The surface covered by the binder, a 91-residue miniprotein, lay on a helix and nearby loops of a DUF1508 domain-containing protein, where nonpolar side chains sat beside polar and charged ones. All structures were computed, and every outcome was judged from those predicted interfaces, not from measurement.

Target sequence: MNGSEAMAAKKWIYEVKYTDGEEYAYTAPDGKPKSKKLPTVRVEAENRLNAVVAAARKWGVGWTGVARGVECEIIGPAKKKGDENE

Starting binder sequence: SMSFLDAIMLLAFFASMGFKDPKQDLNDIKSFLKQLKKKFKKDKKARKYIKQAQRVLKKISKRVDKDPKAVSKEEVRNTLIEIAKILSKVQ

In the starting model, the binder's first helix laid Leu10, Leu11, Phe13 and Phe14 across the target's Arg48, Leu49, Trp63, Thr64 and Ala67. From its second helix, Ile29 and Phe32 met target Leu49, while Asp25, Asp28, Ser31 and Gln35 made polar contacts along target Glu46, Asn47, Arg48 and Asn50. Each round introduced mutations into the current lead, initially this design, and was compared with it. Mutated residues always belong to the binder.

Round 1, Leu11→Arg + Met17→Gln, greatly underperformed in silico, and the binder could not be placed reliably. Leu11, in the first helix, had rested on target Leu49, while Met17, in the following loop, had grazed target Ala67. Both mutations put polar groups against nonpolar surface, a plausible cause, although their effects could not be separated.

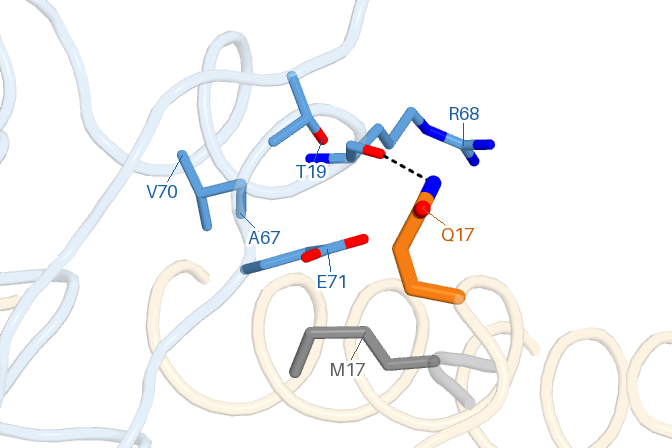
Met17→Gln near target Ala67, Arg68 and Val70, with the old side chain in gray, the new one in orange and target residues in blue. These views use one predicted model apiece and draw its polar contacts as dashes; the text goes by what most predictions agree on, which may be fewer bonds.

With Phe13→Glu + Phe14→Tyr in round 2, the modelled interface deteriorated sharply and no dependable binding mode emerged. Phe13 had covered target Trp63, Thr64 and Ala67, and Phe14 had lain against target Arg48 and Leu49. The pair exchanged one ring for a charge and added a hydroxyl to the other, which may have been costly to bury.

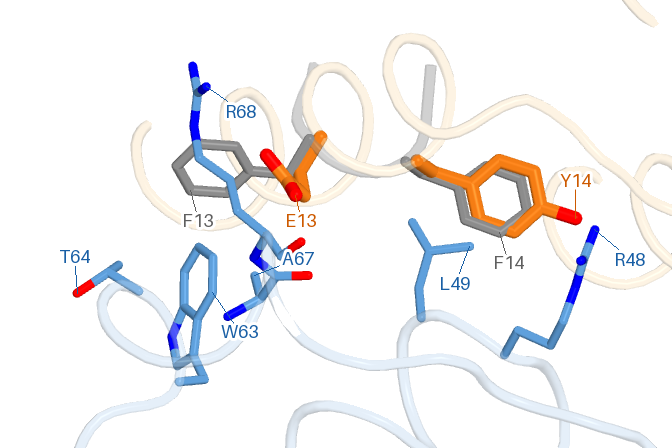
Phe13→Glu + Phe14→Tyr overlaid on the earlier pose, with target Arg48, Leu49, Trp63 and Ala67.

Predicted affinity was much lower for Asp6→Met + Lys20→Gly in round 3. Asp6, early in the first helix, had only brushed target Trp63, and the loop residue Lys20 had no consistent partner. These sparse contacts did not explain why the variant's position became uncertain.

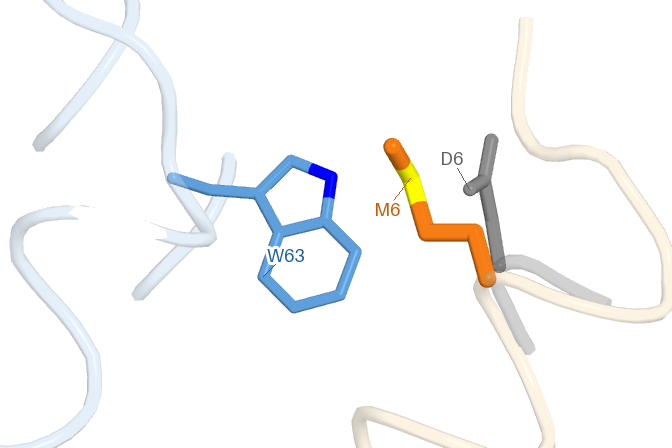
Asp6→Met overlaid on the earlier pose, beside target Trp63.

In round 4, Phe13→Asp + Asp25→Thr outperformed the starting design in silico and became the current lead. Asp13 gave up the ring's packing on target Trp63 and Thr64, retained Ala67 and formed a salt bridge with target Arg68. In the second helix, Thr25 replaced a salt bridge to target Arg48 with a hydrogen bond. Either mutation could have driven the gain, but position 13 evidently did not need a ring, and a short acid suited the neighbouring arginine.

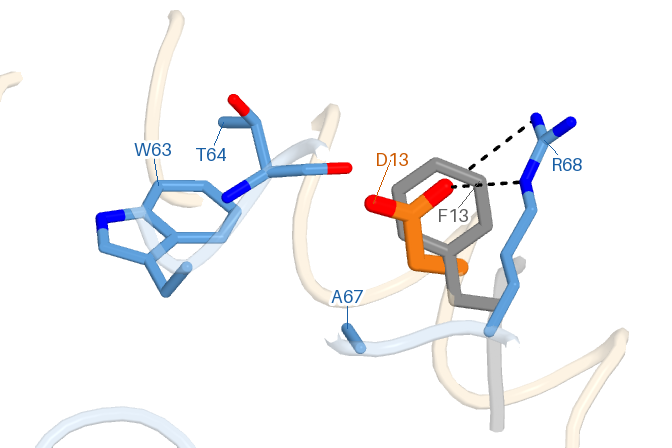
Phe13→Asp with target Trp63, Thr64, Ala67 and Arg68.

Asn27→Arg + Gln35→Arg, in round 5, was expected to reduce affinity greatly, and the complex was poorly defined. Both sites lay in the second helix, where Asn27 had made no lasting contact but Gln35 had hydrogen-bonded to target Glu46, Asn47 and Asn50. An amide both donates and accepts hydrogen bonds, whereas the longer arginine side chain only donates, so it may have fitted this cluster badly.

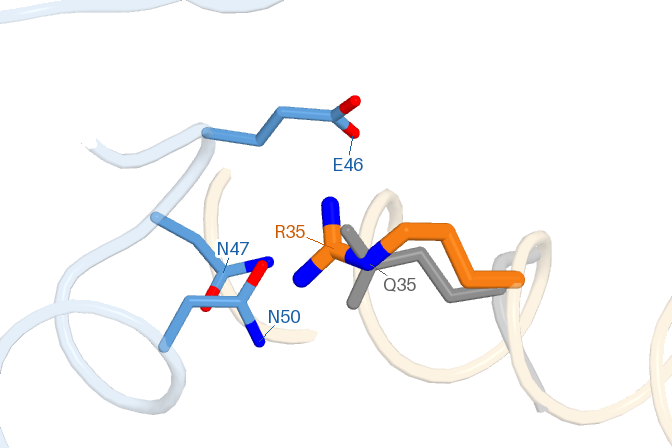
Gln35→Arg overlaid on the earlier pose, facing target Glu46, Asn47 and Asn50.

Round 6 combined Leu10→Tyr + Ser31→Leu, which fell far below the current lead in silico and did not settle into a credible pose. Leu10 had nestled among target Leu49, Val53 and Trp63, where tyrosine may have been too bulky or too polar. Ser31 had hydrogen-bonded to target Asn47, which a leucine side chain cannot do.

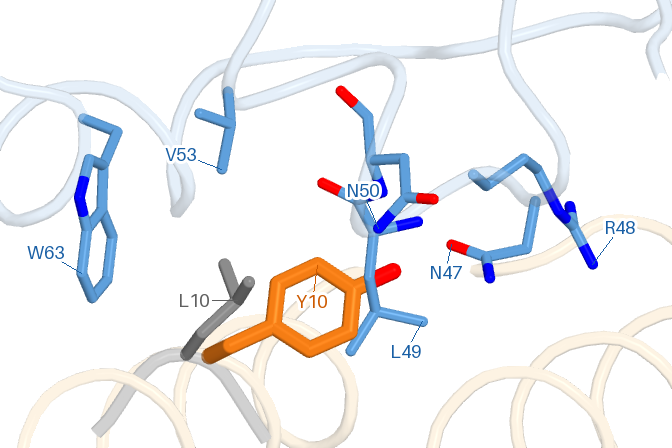
Leu10→Tyr overlaid on the earlier pose, among target Leu49, Val53 and Trp63.

Asp21→Asn + Phe32→Ile gave much lower predicted affinity in round 7, with the docking left unresolved. The loop residue Asp21 had made only slight contact with target Arg48, while Phe32 had packed against target Leu49. Isoleucine is also hydrophobic, but its smaller, β-branched side chain may not have covered the same surface. Loss of the Asp21 charge could also have contributed.

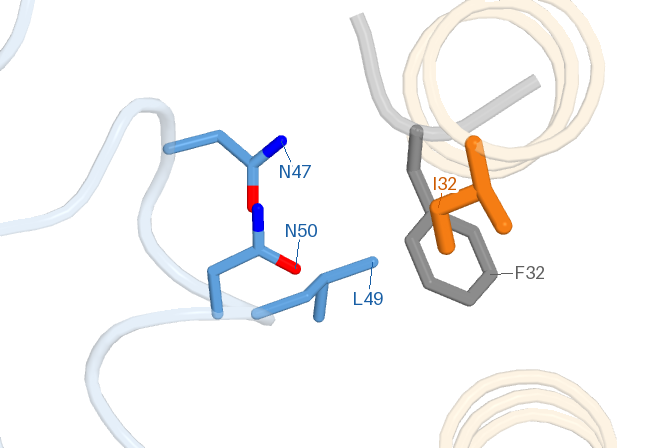
Phe32→Ile near target Asn47, Leu49 and Asn50.

The modelled interface deteriorated severely in round 8 with Asp21→Phe + Lys34→Met, and no trustworthy arrangement was found. Asp21 was marginal to the interface and Lys34, in the second helix, had no regular target contact, so direct interactions offered little explanation. As in round 7, an acid near target Arg48 had been removed, hinting at an electrostatic or loop-shaping role.

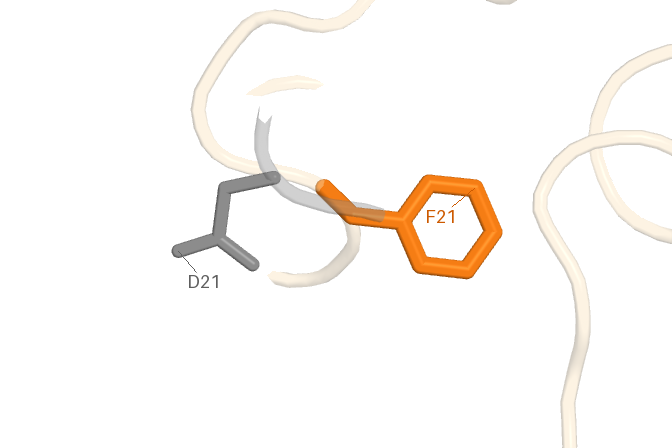
Asp21→Phe, with no target residue close enough to be drawn.

In round 9, Asp6→Gln + Phe32→Glu underperformed by a wide margin in silico, leaving the binder's placement in doubt. In the current lead, Asp6 lay against target Trp63 and Phe32 against target Leu49. A carboxylate in place of the ring, next to a leucine, was the more obvious mismatch, though it was not tested alone.

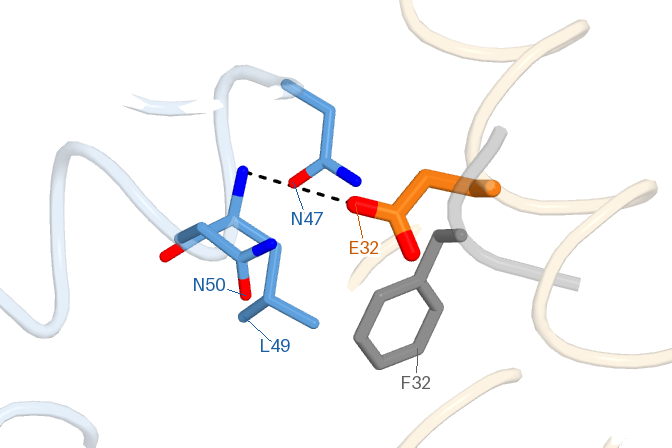
Phe32→Glu near target Asn47, Leu49 and Asn50.

Asp6→Glu + Asp13→Pro was expected to reduce affinity steeply in round 10, and it yielded no convincing complex. Glutamate kept the charge beside target Trp63 but lengthened the side chain. Proline removed the acid that had paired with target Arg68 and, lacking a backbone NH, probably disturbed the first helix.

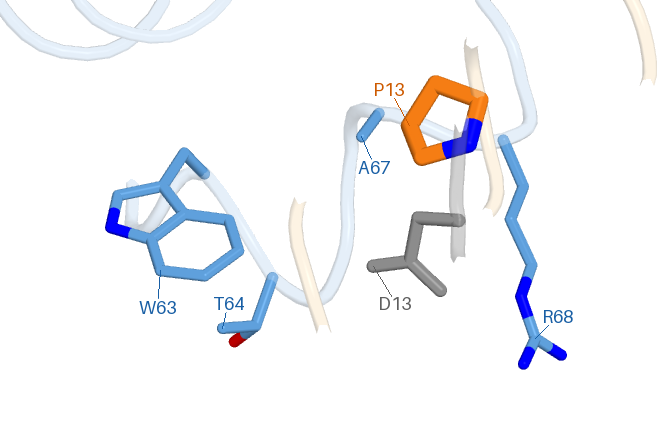
Asp13→Pro overlaid on the earlier pose, with target Trp63, Thr64, Ala67 and Arg68.

Predicted affinity was higher with Ser16→Phe + Leu80→Ile in round 11, and both mutations were carried forward. At the end of the first helix, Ser16 had scarcely reached target Arg68, whereas Phe16 packed against it. Aromatic rings can lie favourably along an arginine's chain and guanidinium group. Position 80, in the fourth helix, had no steady contact before or after, making Phe16 the likelier, though unproven, contributor.

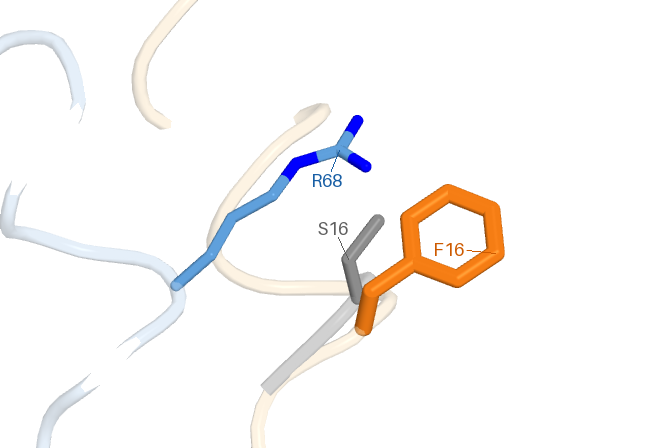
Ser16→Phe beside target Arg68.

Round 12, Phe14→Ile + Gln35→Lys, caused a large deterioration of the modelled interface, which no longer took a definite form. Isoleucine removed the ring that had spanned target Arg48 and Leu49, and lysine replaced the amide bonded to target Glu46, Asn47 and Asn50. Together with rounds 2 and 5, this suggested that both sites needed a particular shape and chemistry.

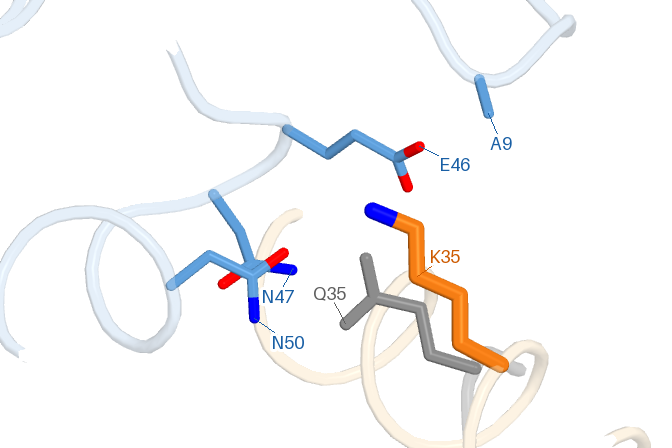
Gln35→Lys overlaid on the earlier pose, near target Glu46, Asn47 and Asn50.

Leu10→Glu + Asp28→Glu heavily underperformed in silico in round 13 and could not be docked with confidence. The first mutation put a charge into the hydrophobic patch of target Leu49, Val53 and Trp63. Asp28 had packed on target Asn47 and Arg48, engaging the arginine through both a salt bridge and a hydrogen bond to its backbone. An extra methylene could have upset that geometry despite preserving the charge.

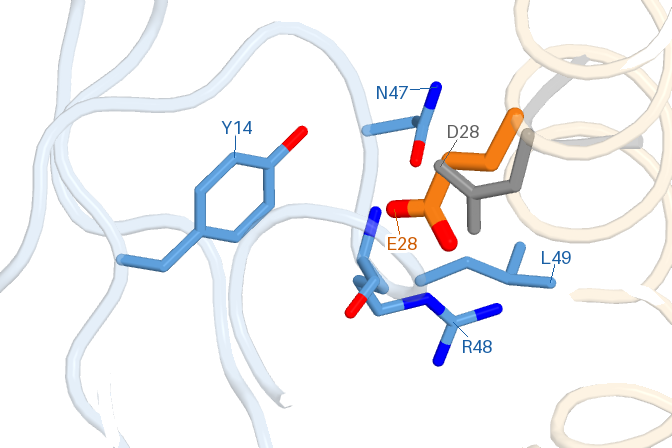
Asp28→Glu overlaid on the earlier pose, with target Tyr14, Asn47, Arg48 and Leu49.

In round 14, Gly18→Lys + Lys39→Gln was expected to enhance affinity, and the variant became the current lead. Gly18, in the loop, had just touched target Arg48, while Lys18 also lightly reached target Thr19, Arg68, Val70 and Glu71. Position 39, in the second helix, remained without a steady partner. Elsewhere, Asp13 gained a hydrogen bond to the backbone of target Gly65, and Met17 gained packing on target Cys72. The benefit may therefore have come from a subtle reseating of the binder more than from either new side chain.

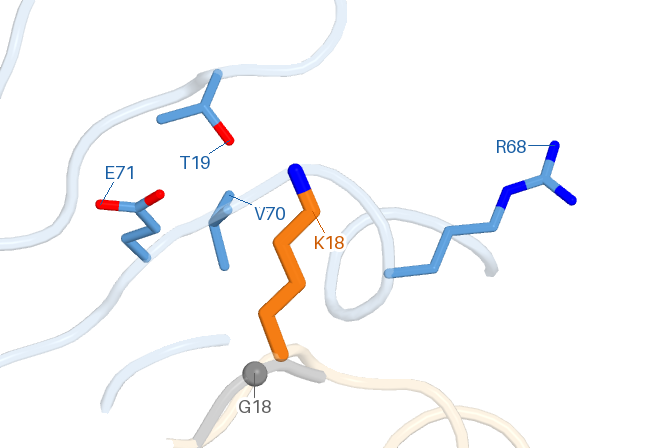
Gly18→Lys with target Thr19, Arg68, Val70 and Glu71.

Predicted affinity dropped far below that of the current lead with Asp28→Glu + Ser31→Arg in round 15, and the pose was indeterminate. These neighbours on the second helix had fitted closely against target Asn47 and Arg48. Lengthening both may have crowded the site, and Arg31 also brought positive charge near target Arg48.

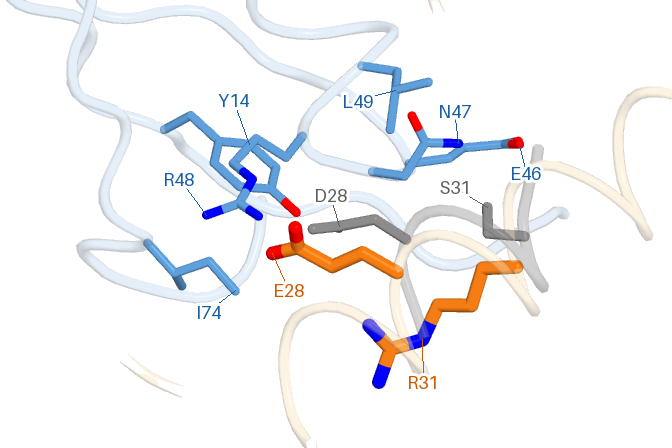
Asp28→Glu + Ser31→Arg near target Glu46, Asn47 and Arg48.

The modelled interface deteriorated drastically with Leu10→Glu + Phe16→Met in round 16, leaving no reliable orientation. Phe16 by then only skimmed target Arg68, whereas Leu10 still packed on target Leu49, Val53 and Trp63. Glu10 was shared with round 13, strengthening the inference that this patch disfavoured a charge.

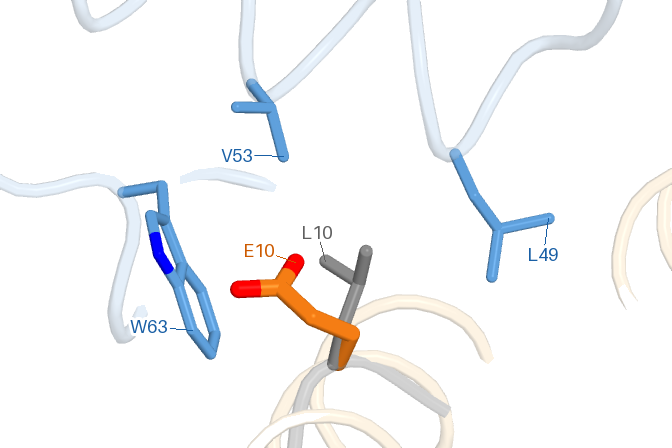
Leu10→Glu overlaid on the earlier pose, among target Leu49, Val53 and Trp63.

Round 17, Leu10→Met + Phe16→His, underperformed in silico, though less severely. Met10 kept target Leu49 and Trp63 but lost Val53, and His16 packed on target Arg68. Asp13 regained its salt bridge to that arginine but lost its bond to target Gly65, while Leu11 lost target Leu49 and Met17 lost target Cys72. Methionine apparently preserved the nonpolar character of position 10 without reproducing leucine's branched fit.

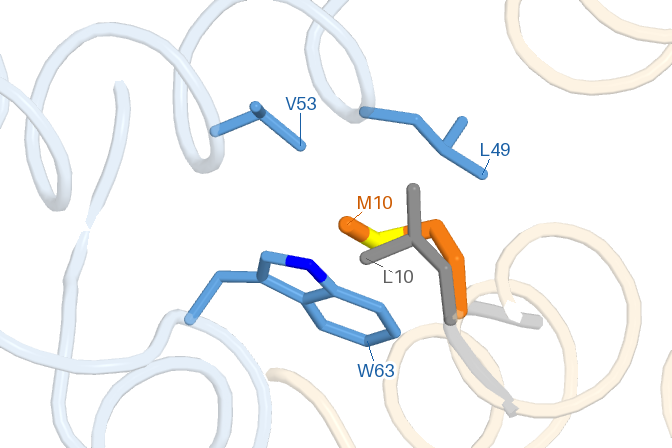
Leu10→Met among target Leu49, Val53 and Trp63.

For Met2→Tyr + Ser31→His in round 18, predicted affinity was much lower. Near the N-terminus, Met2 had grazed target Val53, whereas Tyr2 packed on it and hydrogen-bonded to target Asn50. Binder Lys20 also gained a salt bridge to target Glu73. However, His31 only brushed target Glu46 and Asn47, losing the serine's hydrogen bond, and Asp28 no longer packed on target Asn47. The peripheral gains seemingly could not offset these losses, consistent with the other larger residues tried at position 31.

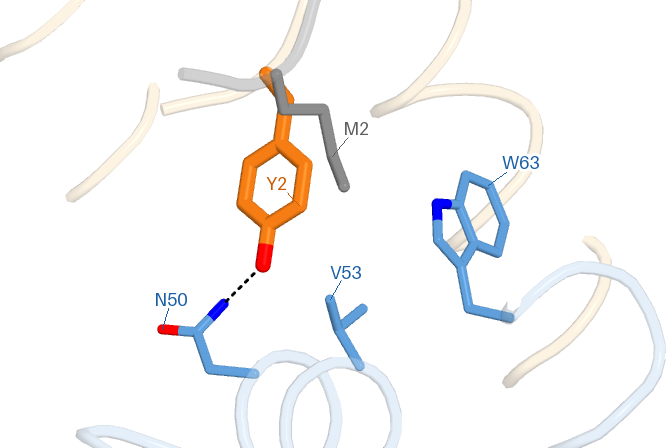
Met2→Tyr with target Asn50, Val53 and Trp63.

Leu11→Phe + Gln24→Arg, in round 19, was expected to reduce affinity. Phe11 did not keep the leucine's contact with target Leu49. Gln24, in the second helix, had lain on target Arg48, but Arg24 packed on target Ile74 instead, perhaps repelled by the like charge. Asp13 gained packing on target Ala67 and Arg68, and Lys18 on target Glu71. Meanwhile, Asp13 lost its bond to target Gly65 and Met17 left target Ala67 and Cys72, partly echoing round 17.

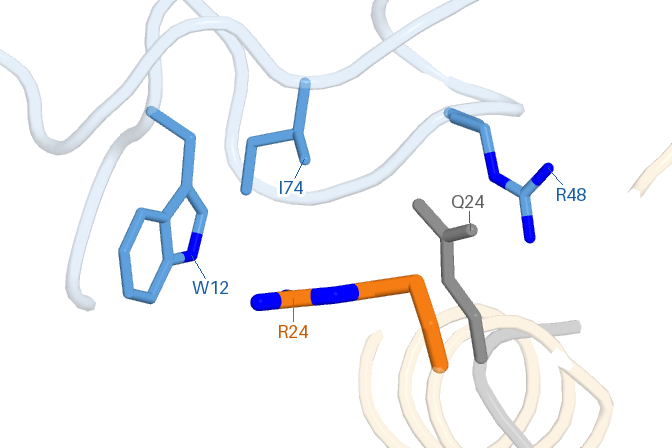
Gln24→Arg with target Trp12, Arg48 and Ile74.

The best design overall was that of round 14, carrying Phe13→Asp + Ser16→Phe + Gly18→Lys + Asp25→Thr + Lys39→Gln + Leu80→Ile. It far outperformed the starting design in silico, and its interface was predicted with confidence.

Final binder sequence: SMSFLDAIMLLADFAFMKFKDPKQTLNDIKSFLKQLKKQFKKDKKARKYIKQAQRVLKKISKRVDKDPKAVSKEEVRNTIIEIAKILSKVQ

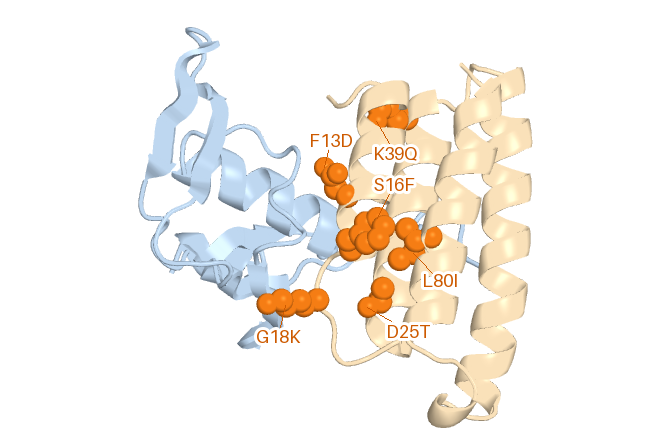
The final complex, with the target in pale blue, the binder in pale orange and side chains that differ from the start as orange spheres.

Although mutations were tested only in pairs, the predictions favoured a closely fitted hydrophobic cover for target Leu49, Val53 and Trp63. This came from binder Leu10, Leu11, Phe14, Ile29 and Phe32, with Asp6 and Met9 bordering the tryptophan and Met17 extending to target Val52, Ala67 and Cys72. Along the target's polar edge, they favoured short or neutral hydrogen-bonding side chains: Asp28 and Thr25 for Arg48, supported by packing from Gln24, Ser31 for Asn47, and Gln35 for Glu46, Asn47 and Asn50. The room for improvement appeared mainly around target Gly65 to Arg68, where the favoured binder offered a short acid at position 13, phenylalanine at 16 and lysine at 18. The predictions argued against charges in the hydrophobic patch, reshaping its leucines and phenylalanines, enlarging positions 28 or 31, placing a cation at 24 or 35, and inserting proline into the first helix.